Q: The target is a DUF4167 domain-containing protein from an unclassified Bosea: MNDRRPRTQMSRPAPRPQRGSLGPAAMRQAYERCLTLAQAAALAGDRIEAERHYQQAEHYLRSLAEERAA

The starting binder is a nanobody, numbered sequentially along its chain: QLQLVESGGGLVQAGGSLRLSCTASGSTYVMGWFRQGPGKEREFVAVIDWNGAITYYVDSVKGRFTISRDNAKNTLYLQMNSLKSEDTAVYYCAARRDIYSDFSYWGKGTRVTVSS

Predicted structure:
């Protein structure tokens, strides 16, 4: 039971959801963007920037895997 | 069998400009420019994704070079401004089939010589 998304349970209005979550297609696009940037930064010798983009790419990949499991 | 053909190389004075073109024989995904100067290893110059939303440049060319593409013509461009002698190289067009593979399609290169 690792779903950590809180259920909305209270009275205050939630923030506008149009910005809060990405669908699977948007997450895939974000993953591909980050991977492209990471690969380019690595080719350019920008090791810190490459790692930053690789870590962000892994975030989106994990999010896609969790979305499919849900 | 994707084929890439570069053109636009030549002799130019320092401070000048040159535009390289690369025509692909079919649709491409991520494309880029690489260059190899005399006695040096081939180095990355710039990359562009399939729709042009993402570009990336090596630091030495930022602000001077602009990568672009025209997918209707299957053509990649490199606009090179404020050229320096260290930009002298054979410039190669390259393409990858997807983000999971290396650049595996390469042109034969076009020579750029920047004279002082």
């Amino acid at each position: 039971m690792n779903d950590r998304r809180p259920r909305t349970q209270m009275s205050r209005p939630a923030p506008r959801p149009q910005r809060g979550s990405l669908g699977p297609a948007a997450m895939r696009q974000a993953y591909e963007r980050c991977l492209t940037l990471a690969q380019a930064a690595a080719l350019a010798g920008d090791r810190i920037e490459a790692e930053r983009h690789y870590q962000q790419a892994e975030h989106y990949l994990r999010s896609l895997a969790e979305e499919r499991a849900a | 069998q994707l084929q890439l053909v570069e053109s636009g190389g030549g002799l130019v004075q320092a401070g000048g400009s040159l535009r390289l073109s690369c025509t692909a024989s079919g649709s491409t995904y991520v494309m880029g420019w690489f260059r190899q100067g005399p006695g040096k290893e081939r180095e990355f110059v710039a990359v562009i994704d399939w729709n042009g939303a993402i570009t990336y440049y090596v630091d030495s060319v930022k602000g001077r070079f602009t990568i672009s593409r025209d997918n209707a013509k299957n053509t990649l461009y490199l606009q090179m401004n404020s050229l320096k002698s260290e930009d002298t190289a054979v410039y190669y067009c390259a393409a990858r089939r997807d983000i999971y593979s290396d650049f595996s399609y390469w042109g034969k290169g076009t020579r750029v010589t920047v004279s002082s």

A: All structures and effects described here are a model's predictions, plausible but untested by experiment.

Q: What does Y29W+F103R do to the starting binder?

A: The predicted effect is strongly negative. Binder Y29 originally hydrogen-bonds to target E32, and binder F103 rests against target L43. The mutant has no reliable placement on the target. Putting a charged arginine beside a leucine may be costly, as may the bulkier tryptophan, but their effects cannot be separated. The starting design remains the incumbent, the best so far, on which each new mutant is built.

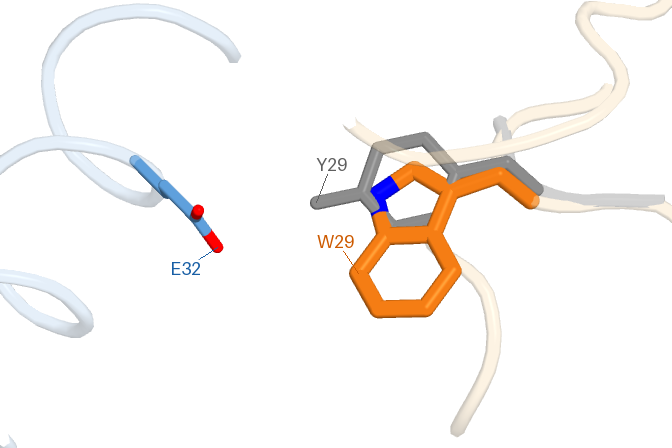
Y29W near target E32, overlaid on the incumbent's pose, with the old side chain gray, the new one orange and the target blue. Dashes in these pictures mark polar contacts in a single prediction; the text goes by what most predictions agree on, which may be fewer bonds.

Q: What about Y56N+F103Y?

A: This pair also has a large negative predicted effect. Binder Y56 lays its ring over target A40 and A41 and hydrogen-bonds to target D46, in the loop beyond the helix. Asparagine is probably too short to do both, while tyrosine at 103 brings a polar hydroxyl toward target L43. The model cannot settle on an arrangement for the mutant, so either swap could be responsible.

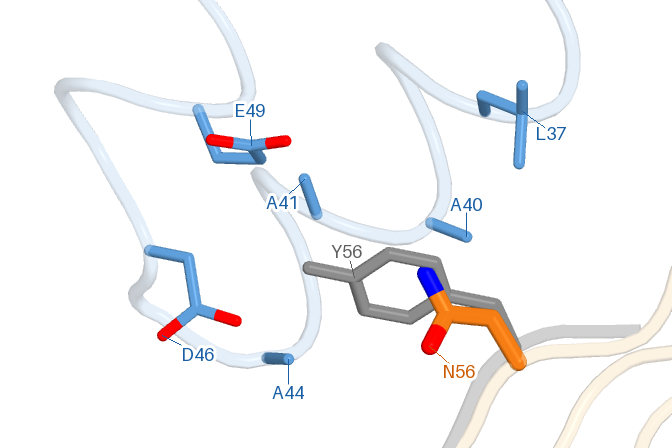
Y56N overlaid on the incumbent's pose, near target A40, A41 and D46.

Q: How does R96A+I99F fare?

A: Its predicted effect is negative. Alanine cannot make the hydrogen bond that binder R96 offers target Q39. Binder F99 still touches target E32, but loses the isoleucine's packing against target L35 and its backbone hydrogen bond to Q39. The larger ring may hold this stretch of the binder's loop away from the helix.

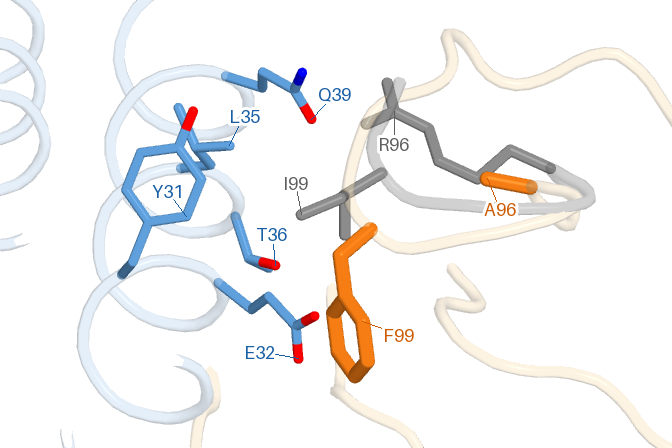
R96A+I99F with target E32, L35 and Q39.

Q: And V30I+Y56F?

A: The prediction is sharply negative, with no dependable docking. Binder V30 only grazes target T36, and isoleucine adds bulk there. Phenylalanine at 56 keeps the ring but lacks the hydroxyl that can bond to target D46. That hints at a role for the hydroxyl, although the accompanying swap prevents a firm conclusion.

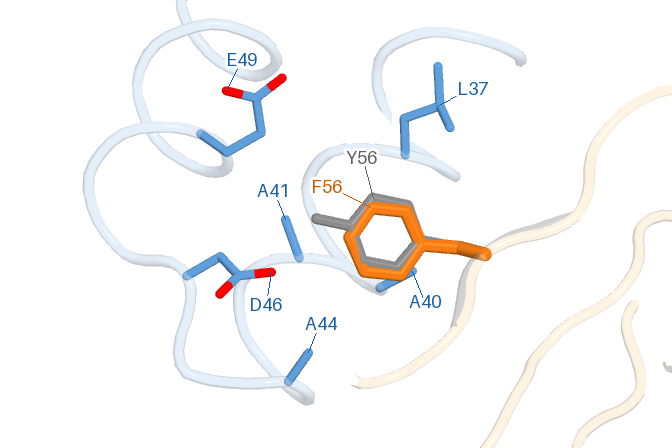
Y56F superimposed on the incumbent's pose, beside target A40, A41 and D46.

Q: What happens with R96S+I99N?

A: A large negative effect is predicted, and the binder's position becomes uncertain. Serine is probably too short to replace arginine's bond to target Q39. Asparagine puts a polar amide where binder I99 lies against target E32 and L35, and burying an amide without a hydrogen-bond partner is generally unfavorable.

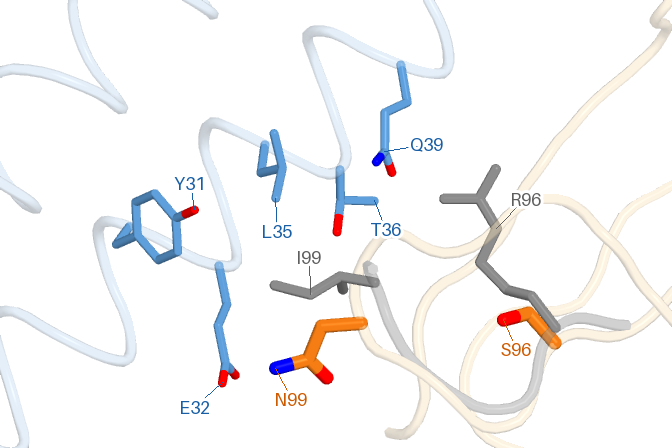
R96S+I99N overlaid on the incumbent's pose, with target E32, L35 and Q39.

Q: What does Y56F+I99R give?

A: It gives a strongly negative predicted effect. Binder position 56 again loses its hydroxyl, and the compact isoleucine against target E32 and L35 becomes a long, charged arginine. Arginine could in principle pair with that glutamate, but no credible complex emerges to support the idea.

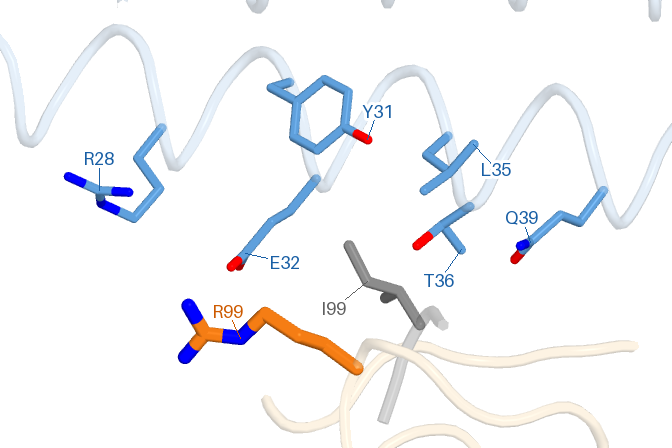
I99R placed on the incumbent's pose, near target R28, E32 and L35.

Q: What does Y56L do alone?

A: The predicted effect is negative and large, leaving no well-defined complex. Here the loss belongs to one swap. Leucine is hydrophobic, but it has neither the flat ring that covers target A40 and A41 nor a hydroxyl for target D46. Hydrophobicity alone appears insufficient at this site.

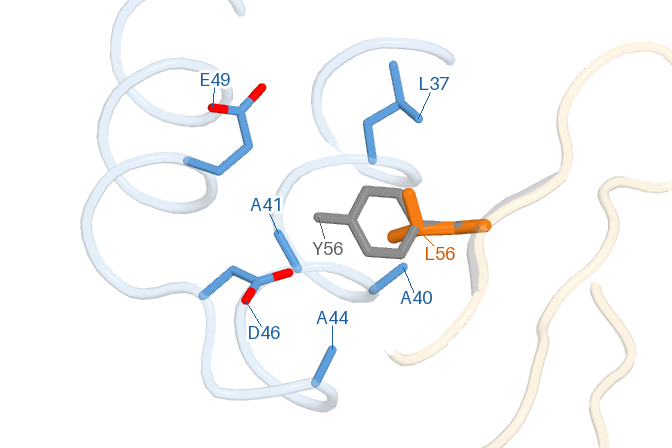
Y56L overlaid on the incumbent's pose, with target A40, A41 and D46.

Q: And R96L by itself?

A: This too is strongly negative in the prediction. Leucine's side chain cannot hydrogen-bond to target Q39 as arginine's does. With no trustworthy structure for the mutant, it is unclear whether the cost comes from losing that bond or from introducing a branched, nonpolar group near a polar partner.

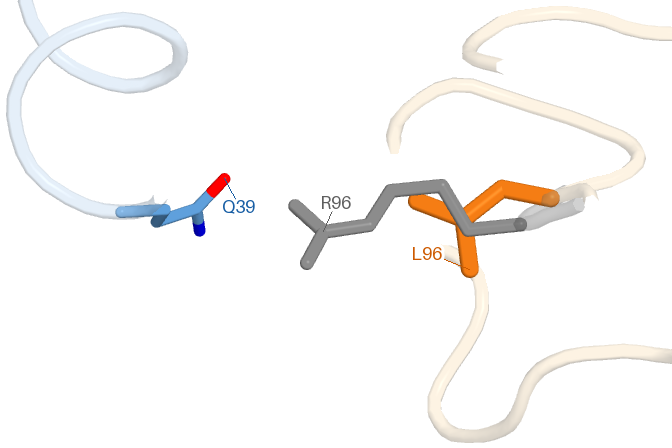
R96L superimposed on the incumbent's pose, beside target Q39.

Q: How does I54V compare?

A: The predicted effect is positive, and this mutant becomes the incumbent. Valine is one carbon smaller and keeps isoleucine's packing against target R33 and L37. Elsewhere, binder Y56 now reaches target L37, and binder R96 adds packing against target Q39. The trimmed side chain may let its neighbors settle closer to the helix.

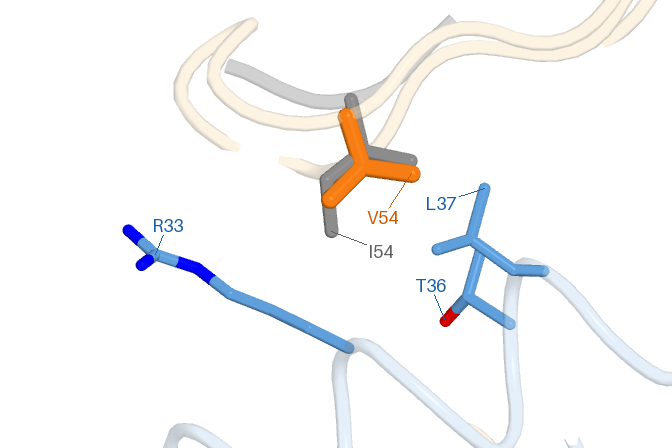
I54V with target R33, T36 and L37.

Q: What comes of T55I+R96N?

A: The predicted effect is roughly neutral, so neither swap is kept. Binder position 55 gives up a faint touch on target L37, and position 96 loses its hold on target Q39. Packing of binder F44 on target A40 and binder Y56 on target L37 also goes, while binder Y100 gains a hydrogen bond to target E32. That gain may offset the losses, and arginine at 96 is evidently replaceable in this setting.

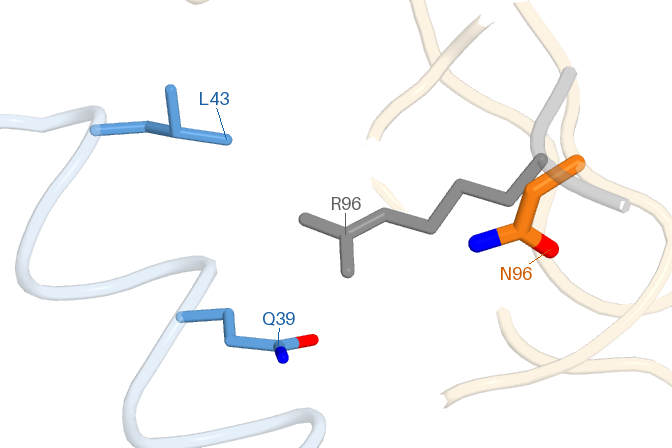
R96N with target Q39 and L43.

Q: What about Y29K+Y100D?

A: Little or no change is predicted, and the incumbent stays. Binder K29 forms a salt bridge with target E32, which the tyrosine only brushes in the incumbent. Meanwhile, binder Y100's packing against target L35 gives way to an aspartate that hardly reaches target Y31 and L35. A gain and a loss may be cancelling.

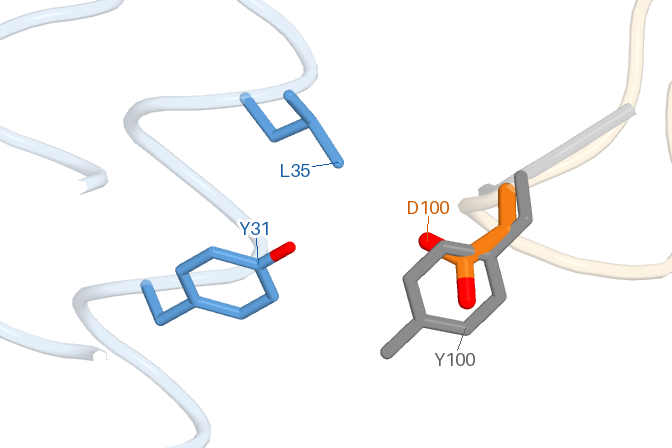
Y100D with target Y31 and L35.

Q: How does Y29E+Y56V turn out?

A: It comes out strongly negative, with no convincing placement predicted. Glutamate at binder position 29 puts a like charge near target E32. Valine at 56 is probably too small to span target L37, A40 and A41 as the tyrosine does. Both could contribute.

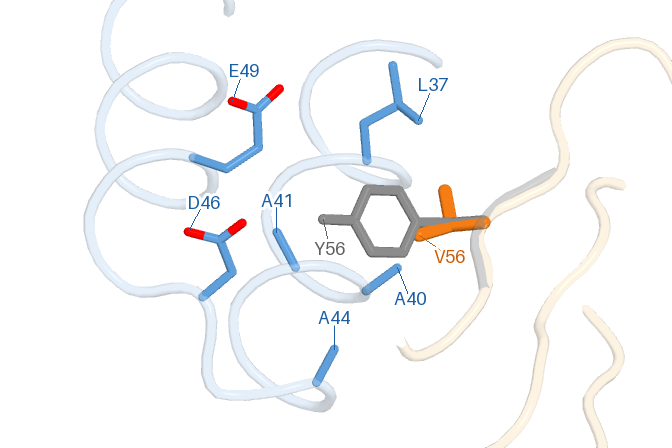
Y56V overlaid on the incumbent's pose, near target L37, A40 and A41.

Q: And Y100F+F103D?

A: The model predicts a large negative effect. The binder shifts to a different pose, in which neither new side chain keeps a consistent contact. Binder position 100 thus loses target L35, and position 103 loses target L43. Aspartate is a poor partner for leucine and is a plausible cause, though removing the tyrosine's hydroxyl may also matter.

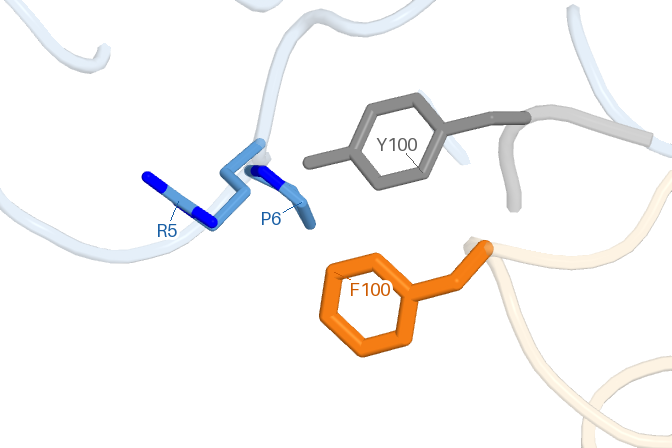
Y100F near target R5 and P6, with the earlier binder laid onto the mutant's pose.

Q: What does R96S+I99A do?

A: Its predicted effect is positive, so both swaps join I54V in the incumbent. Binder S96 lets go of target Q39. Binder A99 keeps the backbone hydrogen bond to Q39 and sits against target E32 instead of L35 and T36. Binder Y100 gains packing and a hydrogen bond with target E32, although binder F103 leaves target L43.

A small residue at 99 may give the loop room to seat Y100. R96S also appears in the unfavorable pairing with I99N, but that mutant lacks I54V as well, so alanine cannot take sole credit.

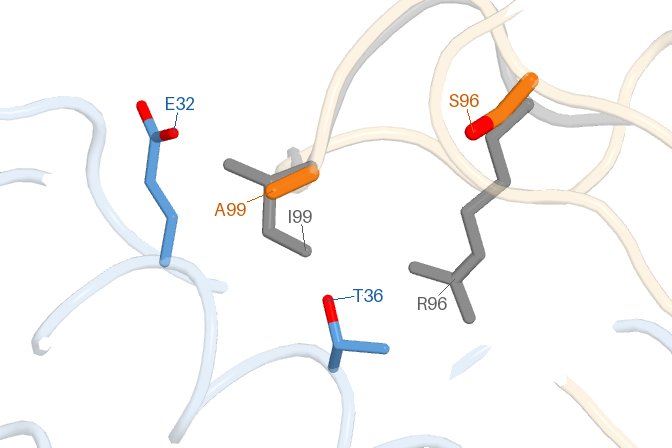
R96S+I99A near target E32 and T36, with the earlier binder laid onto the mutant's pose.

Q: What is the effect of Y100I?

A: It is predicted to be negative. In the incumbent, binder Y100 nestles among target R16, P17, Y31, E32 and L35 and hydrogen-bonds to E32. Isoleucine merely skims target Q39. Binder S101 picks up a hydrogen bond to Q39, apparently too little to replace the broad ring and its polar tip.

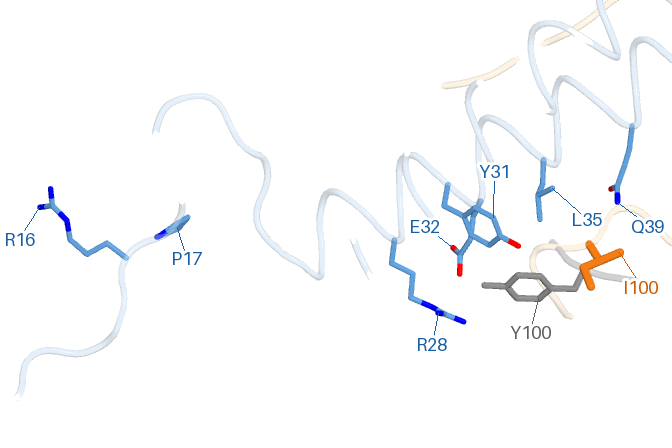
Y100I with target R16, P17, Y31, E32, L35 and Q39.

Q: How about N51D+Y56R?

A: The predicted effect is strongly negative. Binder D51 turns a marginal contact with target R33 into a salt bridge, and binder R56 forms another with target E49 while still covering A40 and A41. Binder W50 and F103 gain packing on target Q29 and L43, respectively. Against that, position 56 loses target L37 and binder V58 loses target A44.

These contacts do not readily explain so large a drop. Salt bridges carry a cost in stripping water from their charges, so their presence need not mean a better design.

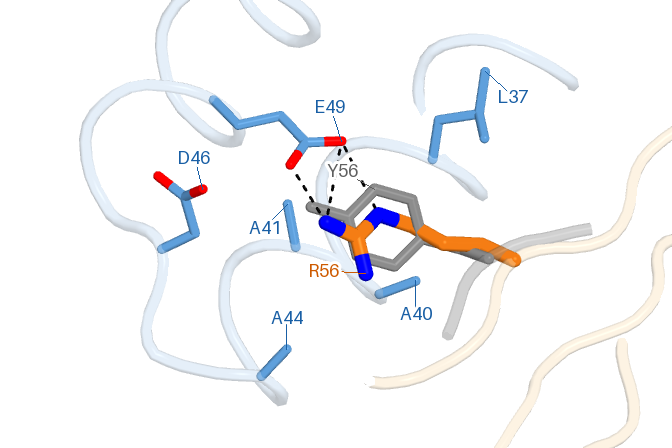
Y56R with target L37, A40, A41, D46 and E49.

Q: What happens with V54I+A99I?

A: A heavily negative effect is predicted, and the binder no longer finds a reliable position. Both isoleucines return, one beside target R33 and L37 and the other beside target E32, leaving the starting sequence with only R96S. Serine at 96 therefore seems to depend on a smaller side chain at 54, at 99 or at both.

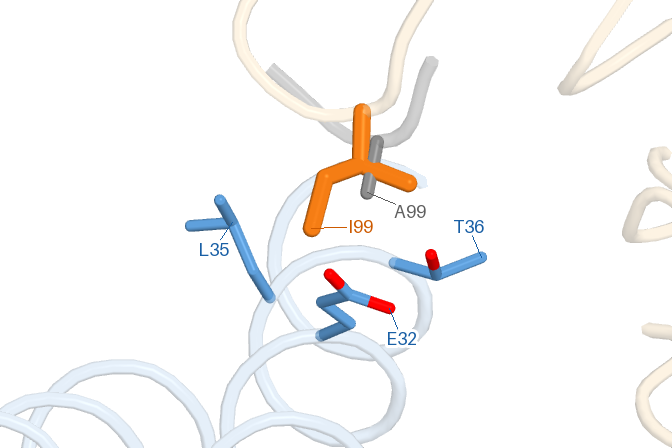
A99I with target E32, L35 and T36.

Q: How does V30K+A53S fare?

A: The predicted effect is positive, and both swaps enter the incumbent. Where binder V30 leans on target T36, the longer lysine hydrogen-bonds to target Q39. Binder S53, like the alanine before it, only grazes target R33. Binder V54 adds packing on target T36 and binder F103 regains target L43, while binder Y29 loses a hydrogen bond to target E32.

Lysine may restore the side-chain partner that Q39 loses with R96S, although neither new swap is assessed alone.

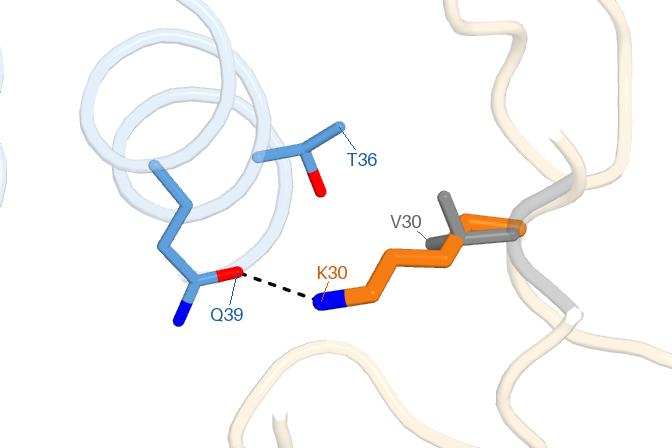
V30K with target T36 and Q39.

Q: And S53T+Y56L?

A: The prediction is strongly negative, with no settled complex. Threonine adds a methyl group at the fringe of the interface near target R33. Leucine removes the ring over target A40 and A41 and the hydrogen bond to target D46. Since Y56L alone is so damaging in the starting design, it is the likelier cause.

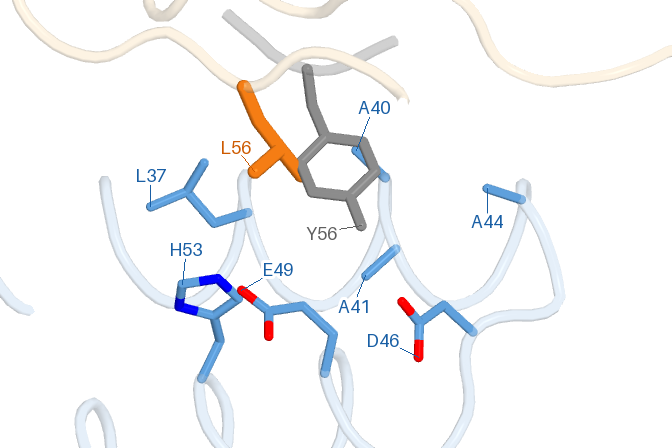
Y56L with target A40, A41, D46 and H53.

Q: Which design is best overall?

A: The incumbent carrying V30K+A53S+I54V+R96S+I99A is predicted to be far better than the start, with a confidently modelled interface. Its sequence is: QLQLVESGGGLVQAGGSLRLSCTASGSTYKMGWFRQGPGKEREFVAVIDWNGSVTYYVDSVKGRFTISRDNAKNTLYLQMNSLKSEDTAVYYCAASRDAYSDFSYWGKGTRVTVSS

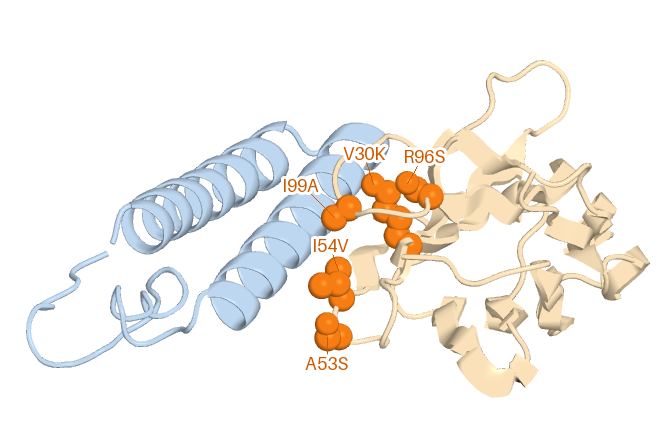
The whole final complex, with the target pale blue, the binder pale orange and side chains that differ from the start as orange spheres.

Q: What does this target want from a binder?

A: The predictions favor a binder that lies closely along the target helix from Y31 to A44, with a tyrosine near each end. Binder Y56 covers target A40 and A41 and bonds to D46, while binder Y100 lies against target Y31, E32 and L35 and bonds to E32. Binder F34, F44, V58 and F103 supply a hydrophobic surface around target L43 and A44.

Between the tyrosines, the model prefers compact side chains: valine at binder position 54, and alanine at 99 together with serine at 96. It also favors hydrogen-bond partners for target Q39, provided in the best design by binder K30 and the backbone of Y100.

The predictions argue most clearly against replacing binder Y56, since every mutant that does so fares far worse, even with new salt bridges. They also disfavor leucine at 96, isoleucine at 100 and restoring both isoleucines at 54 and 99 alongside S96. A charged residue at 103 looks worth avoiding too, though that evidence comes only from paired swaps.